An arginine on a helix of the bacterial methylated-DNA--[protein]-cysteine S-methyltransferase, a DNA repair protein, stood out in this binding site, ringed by the side chains and backbone of an 86-residue minibinder. All structures and binding effects described here were predicted by computation, not measured.

The target sequence: MQPDYNIAIWTAVGHIPVGKVATYGQIARLAGFPNSARAVGRALAILPSDTRIPWHRVINAKGQISFPIASEKFKEQALRLTSEGILIKQGKISLTLFGWEL

The starting binder: MKKNKEPTKEEAKRFEELHEKIMKEEDDDKQIELIKQYKELALQSEELMESLKIFINALEDMFIGGKQTEIIKELKEAVEEWEKNQ

The predicted pose of the binder on its target:
Amino acid sequence: MQPDYNIAIWTAVGHIPVGKVATYGQIARLAGFPNSARAVGRALAILPSDTRIPWHRVINAKGQISFPIASEKFKEQALRLTSEGILIKQGKISLTLFGWEL
Amino acid sequence: MKKNKEPTKEEAKRFEELHEKIMKEEDDDKQIELIKQYKELALQSEELMESLKIFINALEDMFIGGKQTEIIKELKEAVEEWEKNQ
């Protein structure tokens, strides 16, 4: 994997507004490679723990947090999203209400 | 239902570690092997199986075609078999 793809992905993720979410596929399209949402998942997974990149605003296309239930990352993502006013009901976030519109 | 509701602490920790390894892995064959390990661990409890169902949705977003399409199908079949044995 080339570092240039990571930078494009991180830049796209950095543009997600507070209180909004985007899907892996949406970020892939914004970063310029609409068929490589896998690269989005990996680019987010390699971020350091003290990153300021808002990885917590990226979710799957079903409006769900992808980390294992009860995991530390699941709890962190859920807390950060709810602190931004995003409603999570039964593990799902409304993309209609909270999806980043482009 | 014969499976535990919750994983052991060791199972939960291993499951989290596998998830991270899967997301970081660049080699398709190694990633598929890690996904198979993830599936086998999910069979141990209701909570881990629920996490697997969610993970399948993320994989579908991230993988369009390629070798991972076959493993996604395998995961869905495992979920169906799990539900038939409820």

That arginine, Arg38, shared its helix with Gly41, Arg42, Ala45 and Ile46. The site also included target Tyr24 and a loop running from Asn60 to Ser71. Every change was made in the binder, and each mutant was compared with the parent sequence, meaning the best design up to that point.

The first mutant changed lysine 24 to serine at the end of helix 1. Lys24 had rested against target Ala45 and Ile46, with its backbone hydrogen-bonded to Arg42. Predicted affinity went down. Serine kept the backbone bond but lost the packing, and binder Asp61 slipped away from target Asn60. The lysine's long carbon chain had probably served as a hydrophobic surface.

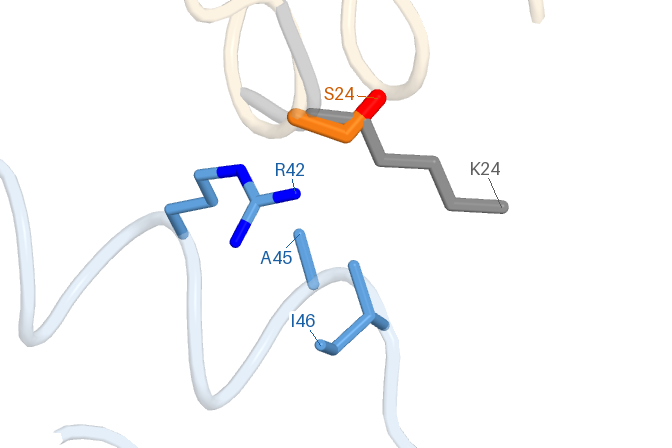
Lysine 24 to serine, with the old side chain in gray, the new one in orange and target Arg42, Ala45 and Ile46 in blue. Each close-up shows one of several predicted models, with close polar atoms joined by dashes; the text counts only contacts that most of the models share.

The next mutant combined phenylalanine 15 to histidine, glutamate 50 to glutamine, alanine 58 to proline and methionine 62 to glycine. On the target, Phe15 had touched Pro68, Glu50 had grazed Ile69, Ala58 had skimmed Asn60 and Ser66, and Met62 had nestled among Tyr24, Ala37, Arg38 and Gly41. The computed effect on binding was severely detrimental, and no reliable complex emerged. Proline and glycine may both have destabilized helix 3, though neither was tested alone.

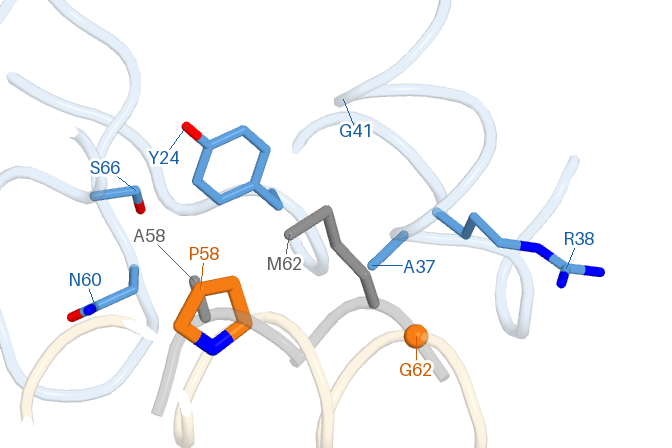
Methionine 62 to glycine and alanine 58 to proline, near target Tyr24, Arg38, Asn60 and Ser66.

Glutamate 6 to lysine, away from the interface, came with serine 51 to aspartate, isoleucine 54 to valine and methionine 62 to leucine in helix 3. Ser51 had touched target Pro68 and bonded to the Ile69 backbone, Ile54 had met target Gln64 and Ile69, and Met62 had sat beside target Tyr24. On this prediction, binding became stronger, and the mutant became the parent sequence. Asp51 kept serine's contacts, Val54 gave up Ile69, and Leu62 lost only Gly41. Elsewhere, binder Glu16 gained a hydrogen bond to the target Glu72 backbone. No single change could be credited.

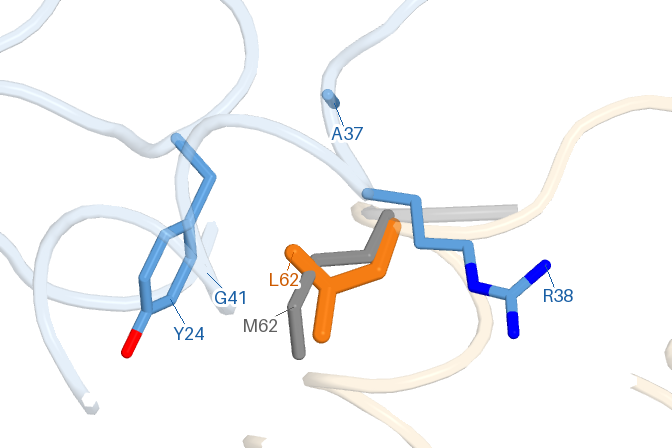
Methionine 62 to leucine among target Tyr24, Ala37, Arg38 and Gly41.

Valine 54 to leucine enlarged a side chain that lay against target Gln64. It left the modelled hold on the target much looser. Leucine kept Gln64 and also reached Ile69, so the contacts did not explain the loss; its shape may have fitted poorly beside the loop.

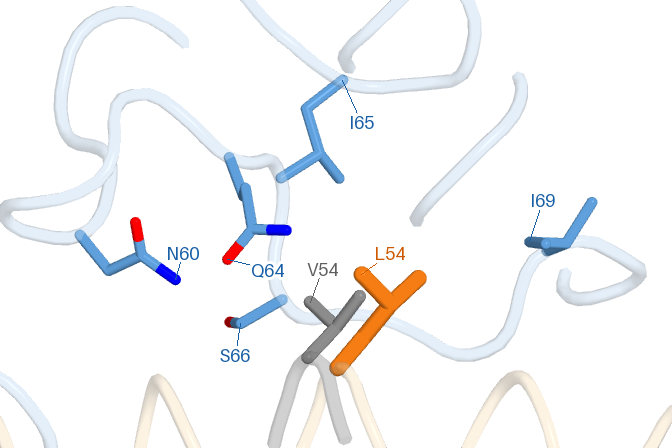
Valine 54 to leucine beside target Gln64, Ser66 and Ile69.

Aspartate 51 to asparagine removed the charge from the residue facing target Pro68 and the Ile69 backbone. In predicted binding, this was a step backward. Asparagine retained both contacts and added packing against Ile69. Perhaps the charged carboxylate had been the better hydrogen-bond acceptor.

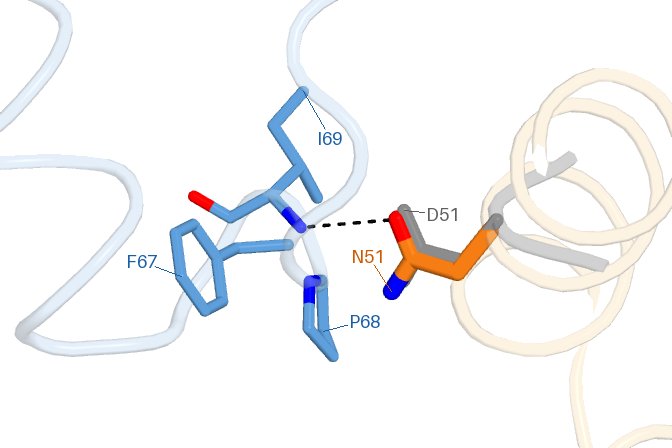
Aspartate 51 to asparagine beside target Phe67, Pro68 and Ile69.

Another mutant carried lysine 24 to glutamate, glutamate 26 to aspartate, phenylalanine 63 to glutamate and glutamine 68 to tyrosine. Lys24 had covered target Ala45 and Ile46, Glu26 had formed a salt bridge with target Arg42, and Phe63 had leaned on Arg38, which Gln68 only brushed. Computed target engagement was greatly reduced, with no dependable binding arrangement. Extra negative charge near the arginines apparently could not make up for altered packing and reach.

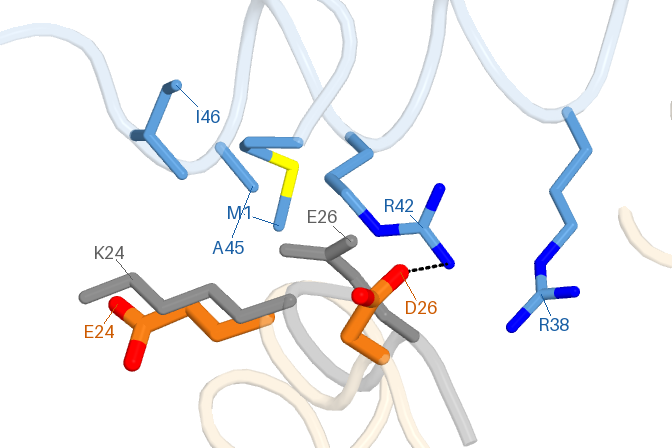
Glutamate 26 to aspartate and lysine 24 to glutamate, with target Arg38, Arg42, Ala45 and Ile46.

Histidine 19 to valine, aspartate 28 to tryptophan, aspartate 61 to lysine and phenylalanine 63 to tyrosine were tried together. His19 had engaged target Ser66, Phe67 and Pro68, Asp28 and Phe63 had contacted Arg38, and Asp61 had met target Tyr24, Asn60 and Ala61. Predicted affinity fell sharply, and the binder could not be placed with confidence. Removing the Asp28 salt bridge, or the hydrogen bonds from His19 and Asp61 to the target backbone, could each have contributed.

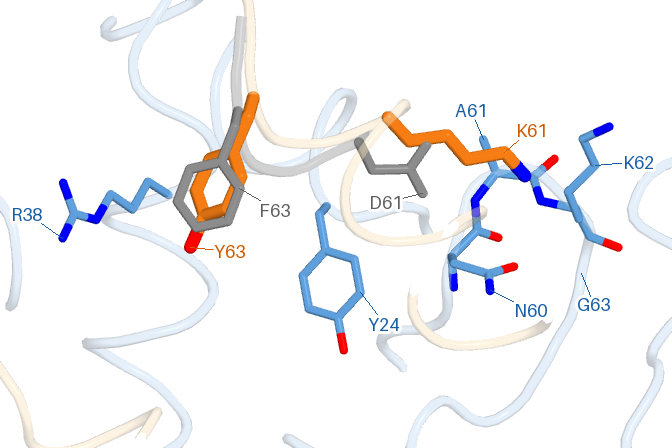
Aspartate 61 to lysine and phenylalanine 63 to tyrosine, laid onto the parent's pose near target Tyr24, Arg38, Asn60 and Ala61.

Glutamate 26 to threonine was combined with glutamine 37 to glutamate, aspartate 51 to tyrosine and asparagine 57 to aspartate. Glu26 had paired with target Arg42, Asp51 with target Pro68 and Ile69, and Asn57 with target Lys62 and Gln64; Gln37 had no regular partner. The predicted effect was strongly unfavorable, leaving no trustworthy structure to inspect. A lost salt bridge and a bulky tyrosine against the loop were plausible causes.

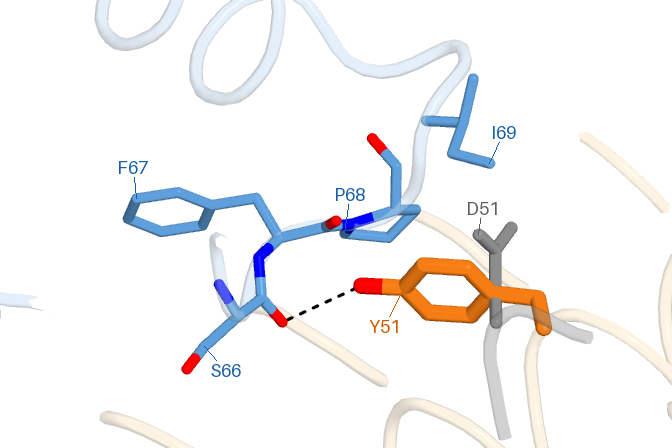
Aspartate 51 to tyrosine beside target Ser66, Phe67, Pro68 and Ile69.

Glutamate 16 to lysine reversed a charge in helix 1, where the glutamate touched target Ser71 and bonded to the Glu72 backbone. Binding was predicted to be far weaker. Lysine still reached Ser71, but the hydrogen bond was gone. Glu72 began a target helix, and the exposed backbone NH groups at such sites generally favor acidic partners, which may explain the penalty.

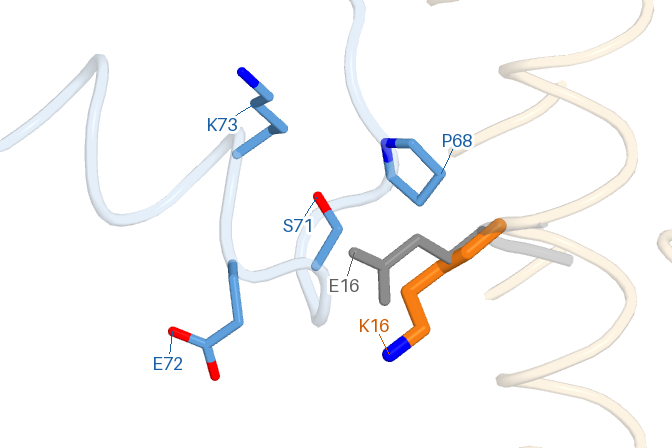
Glutamate 16 to lysine near target Ser71, Glu72 and Lys73.

Helix 3 then received glutamate 47 to aspartate, glutamate 50 to leucine, asparagine 57 to aspartate and leucine 62 to methionine. Glu47 had touched target Ile69, Glu50 had no lasting contact, Asn57 had hydrogen-bonded to target Gln64, and Leu62 had met target Tyr24, Ala37 and Arg38. The modelled grip loosened. Asp57 gained a salt bridge with target Lys62 and Met62 regained Gly41, but the Gln64 bond and position 47's contact disappeared. Those losses may have outweighed the gains.

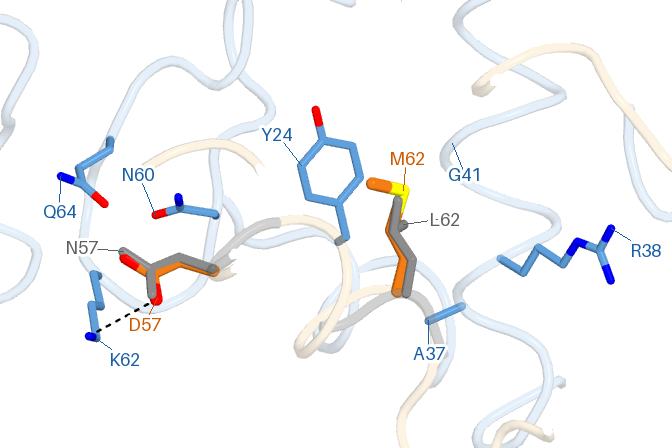
Leucine 62 to methionine and asparagine 57 to aspartate, with target Tyr24, Arg38, Gly41, Lys62 and Gln64.

Lysine 24 to methionine revisited the side chain lying across target Ala45 and Ile46. For predicted binding it was neither a gain nor a loss, so lysine stayed. Methionine preserved the packing and the backbone bond to Arg42. Together with the serine result, this suggested that a long carbon chain mattered more here than positive charge.

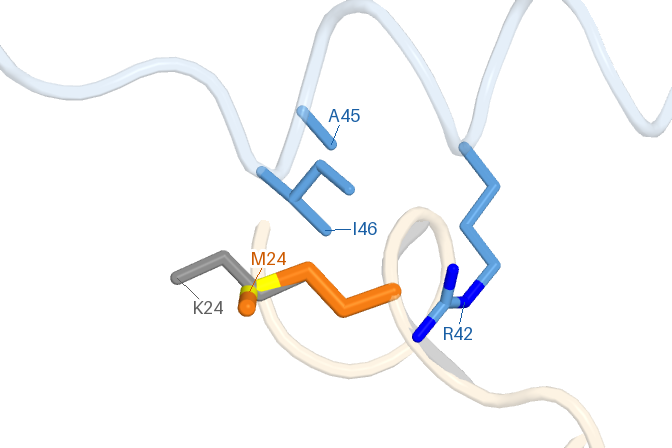
Lysine 24 to methionine beside target Arg42, Ala45 and Ile46.

Alanine 58 to threonine altered a helix 3 residue that scarcely reached target Asn60 and Ser66. Computed engagement improved, and this mutant became the parent sequence. Threonine packed against target Tyr24 and Ser66 and hydrogen-bonded to Asn60 and Ser66. It probably filled spare room while offering its hydroxyl to polar neighbors.

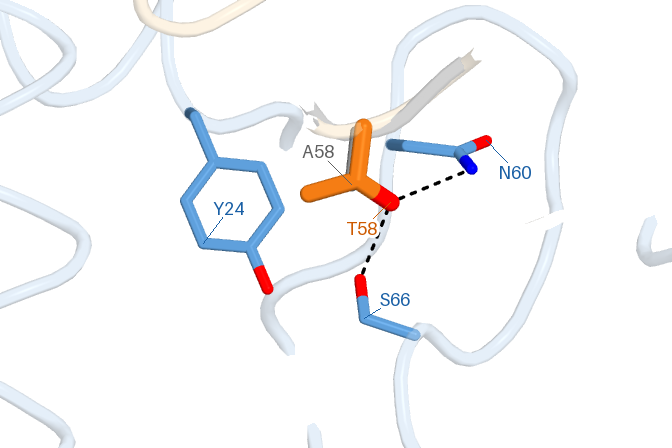
Alanine 58 to threonine among target Tyr24, Asn60 and Ser66.

Phenylalanine 15 to arginine came with lysine 24 to leucine, glutamate 25 to aspartate and glutamine 68 to tyrosine. Phe15 had covered target Pro68 and Lys24 target Ala45 and Ile46, while Arg38 had bonded to the Glu25 backbone and lightly met Gln68. Predicted affinity dropped steeply. Yet the contacts persisted, and Tyr68 added a hydrogen bond to Arg38, so they offered no explanation.

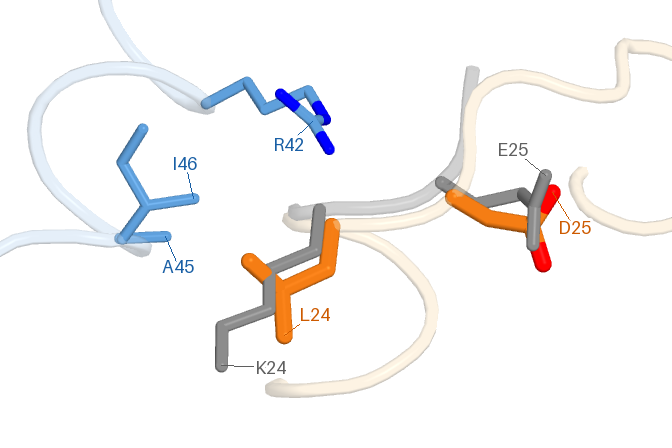
Lysine 24 to leucine and glutamate 25 to aspartate, near target Arg42, Ala45 and Ile46.

A further mutant joined phenylalanine 15 to tyrosine, methionine 23 to glutamine, glutamate 25 to aspartate and aspartate 61 to arginine. The first three positions had contacted target Pro68, Gly41 and Arg38, respectively, and Asp61 had bonded to the target Ala61 backbone. The effect on modelled binding was very harmful, and no convincing complex formed. Both mutants with a positive residue at binder position 61 had fared badly, hinting at repulsion near target Lys62, although other changes accompanied each.

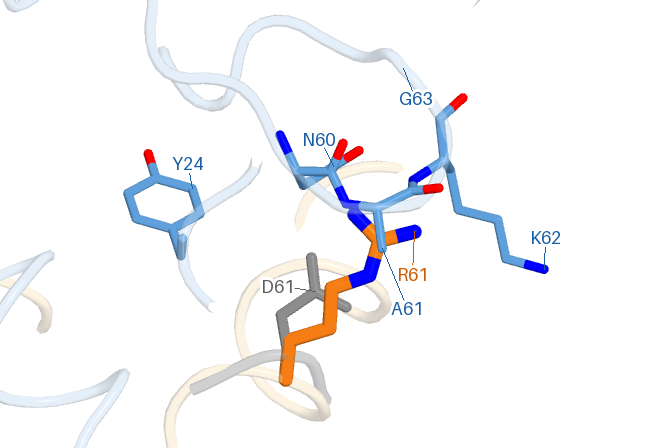
Aspartate 61 to arginine, laid onto the parent's pose near target Tyr24, Asn60, Ala61 and Lys62.

Asparagine 85 to glutamine lengthened a helix 4 residue that had no stable contact with the target. By prediction, binding was essentially no different, and the change was not kept. Glutamine also stayed clear of the target, the likely reason it mattered little.

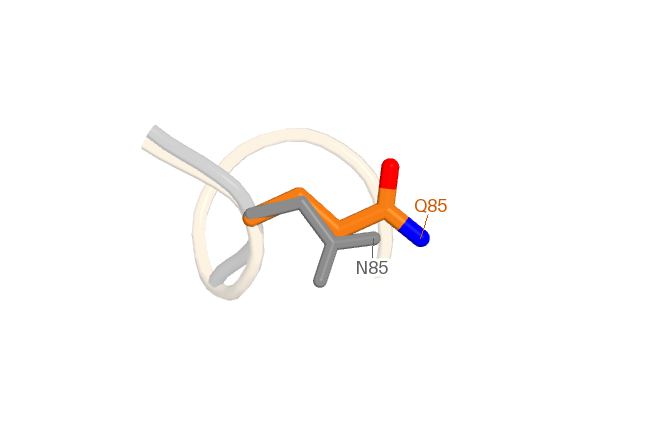
Asparagine 85 to glutamine, with no target residue close enough to draw.

Lysine 5 to glutamate reversed a charge in the binder's opening loop, also off the interface. It left the computed hold about as it was, and lysine remained. Glutamate found no partner, suggesting that charge this far from the site counted for little.

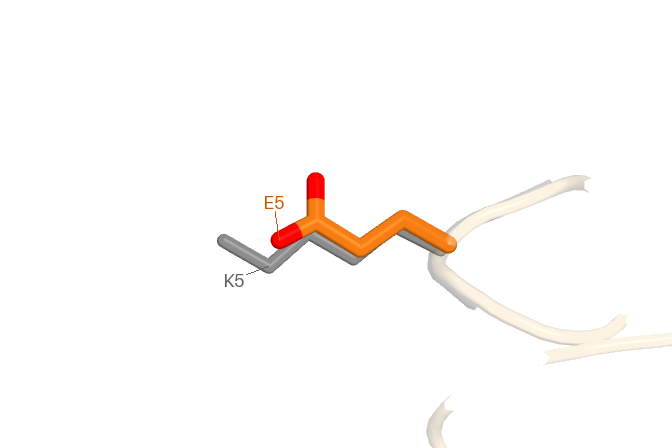
Lysine 5 to glutamate, with no target residue near enough to show.

Phenylalanine 15 to methionine replaced the helix 1 ring resting on target Pro68. In predicted binding it was neither an advance nor a setback, so phenylalanine stayed. Methionine made the same contact, implying that a nonpolar chain could stand in for the ring.

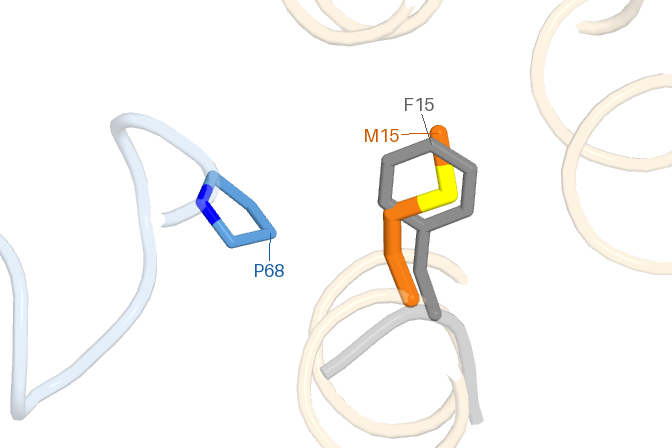
Phenylalanine 15 to methionine beside target Pro68.

Phenylalanine 63 to leucine altered the loop residue leaning on target Arg38. Modelled engagement was comparable to that of the parent sequence, which was retained. Leucine made no steady contact, and binder Thr58 lost its hydrogen bond to target Ser66, so neither interaction seemed essential.

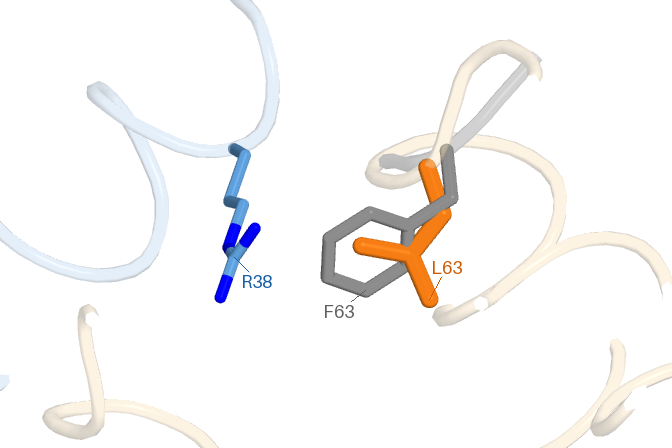
Phenylalanine 63 to leucine beside target Arg38.

The best design overall carried glutamate 6 to lysine, serine 51 to aspartate, isoleucine 54 to valine, alanine 58 to threonine and methionine 62 to leucine. It was predicted to bind far better than the starting binder, with a confidently modelled interface.

Its sequence: MKKNKKPTKEEAKRFEELHEKIMKEEDDDKQIELIKQYKELALQSEELMEDLKVFINTLEDLFIGGKQTEIIKELKEAVEEWEKNQ

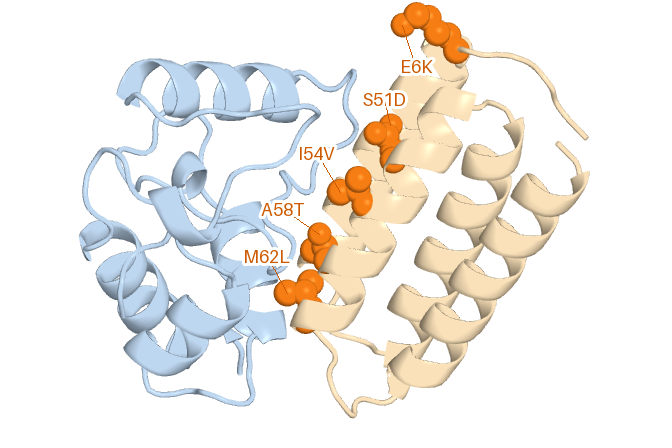
The whole final complex, with the target in pale blue, the binder in pale orange and side chains that differ from the start as orange spheres.

Along the target's loop, the predictions favored compact side chains and well-placed hydrogen bonds. The clearest evidence supported binder Thr58 beside target Tyr24, Asn60 and Ser66, along with valine over leucine at binder position 54, aspartate over asparagine at 51 and glutamate over lysine at 16. Binder His19, Glu47, Asn57 and Asp61 also held this loop, though none was tested alone, and either phenylalanine or methionine at 15 served to cover target Pro68.

Along the target's helix, the predictions favored a long side chain at binder position 24, lysine or methionine, over target Ala45 and Ile46. The best design also kept binder Glu26 and Asp28 paired with target Arg42 and Arg38, and binder Gln31 bonded to Arg38, with Met23 and Leu62 supplying nonpolar packing. The predictions argued against trimming position 24 to serine and, less directly, against positive charge at 61 or proline and glycine in helix 3. Added contacts alone were a poor guide, since several mutants gained one and were still predicted to bind more weakly.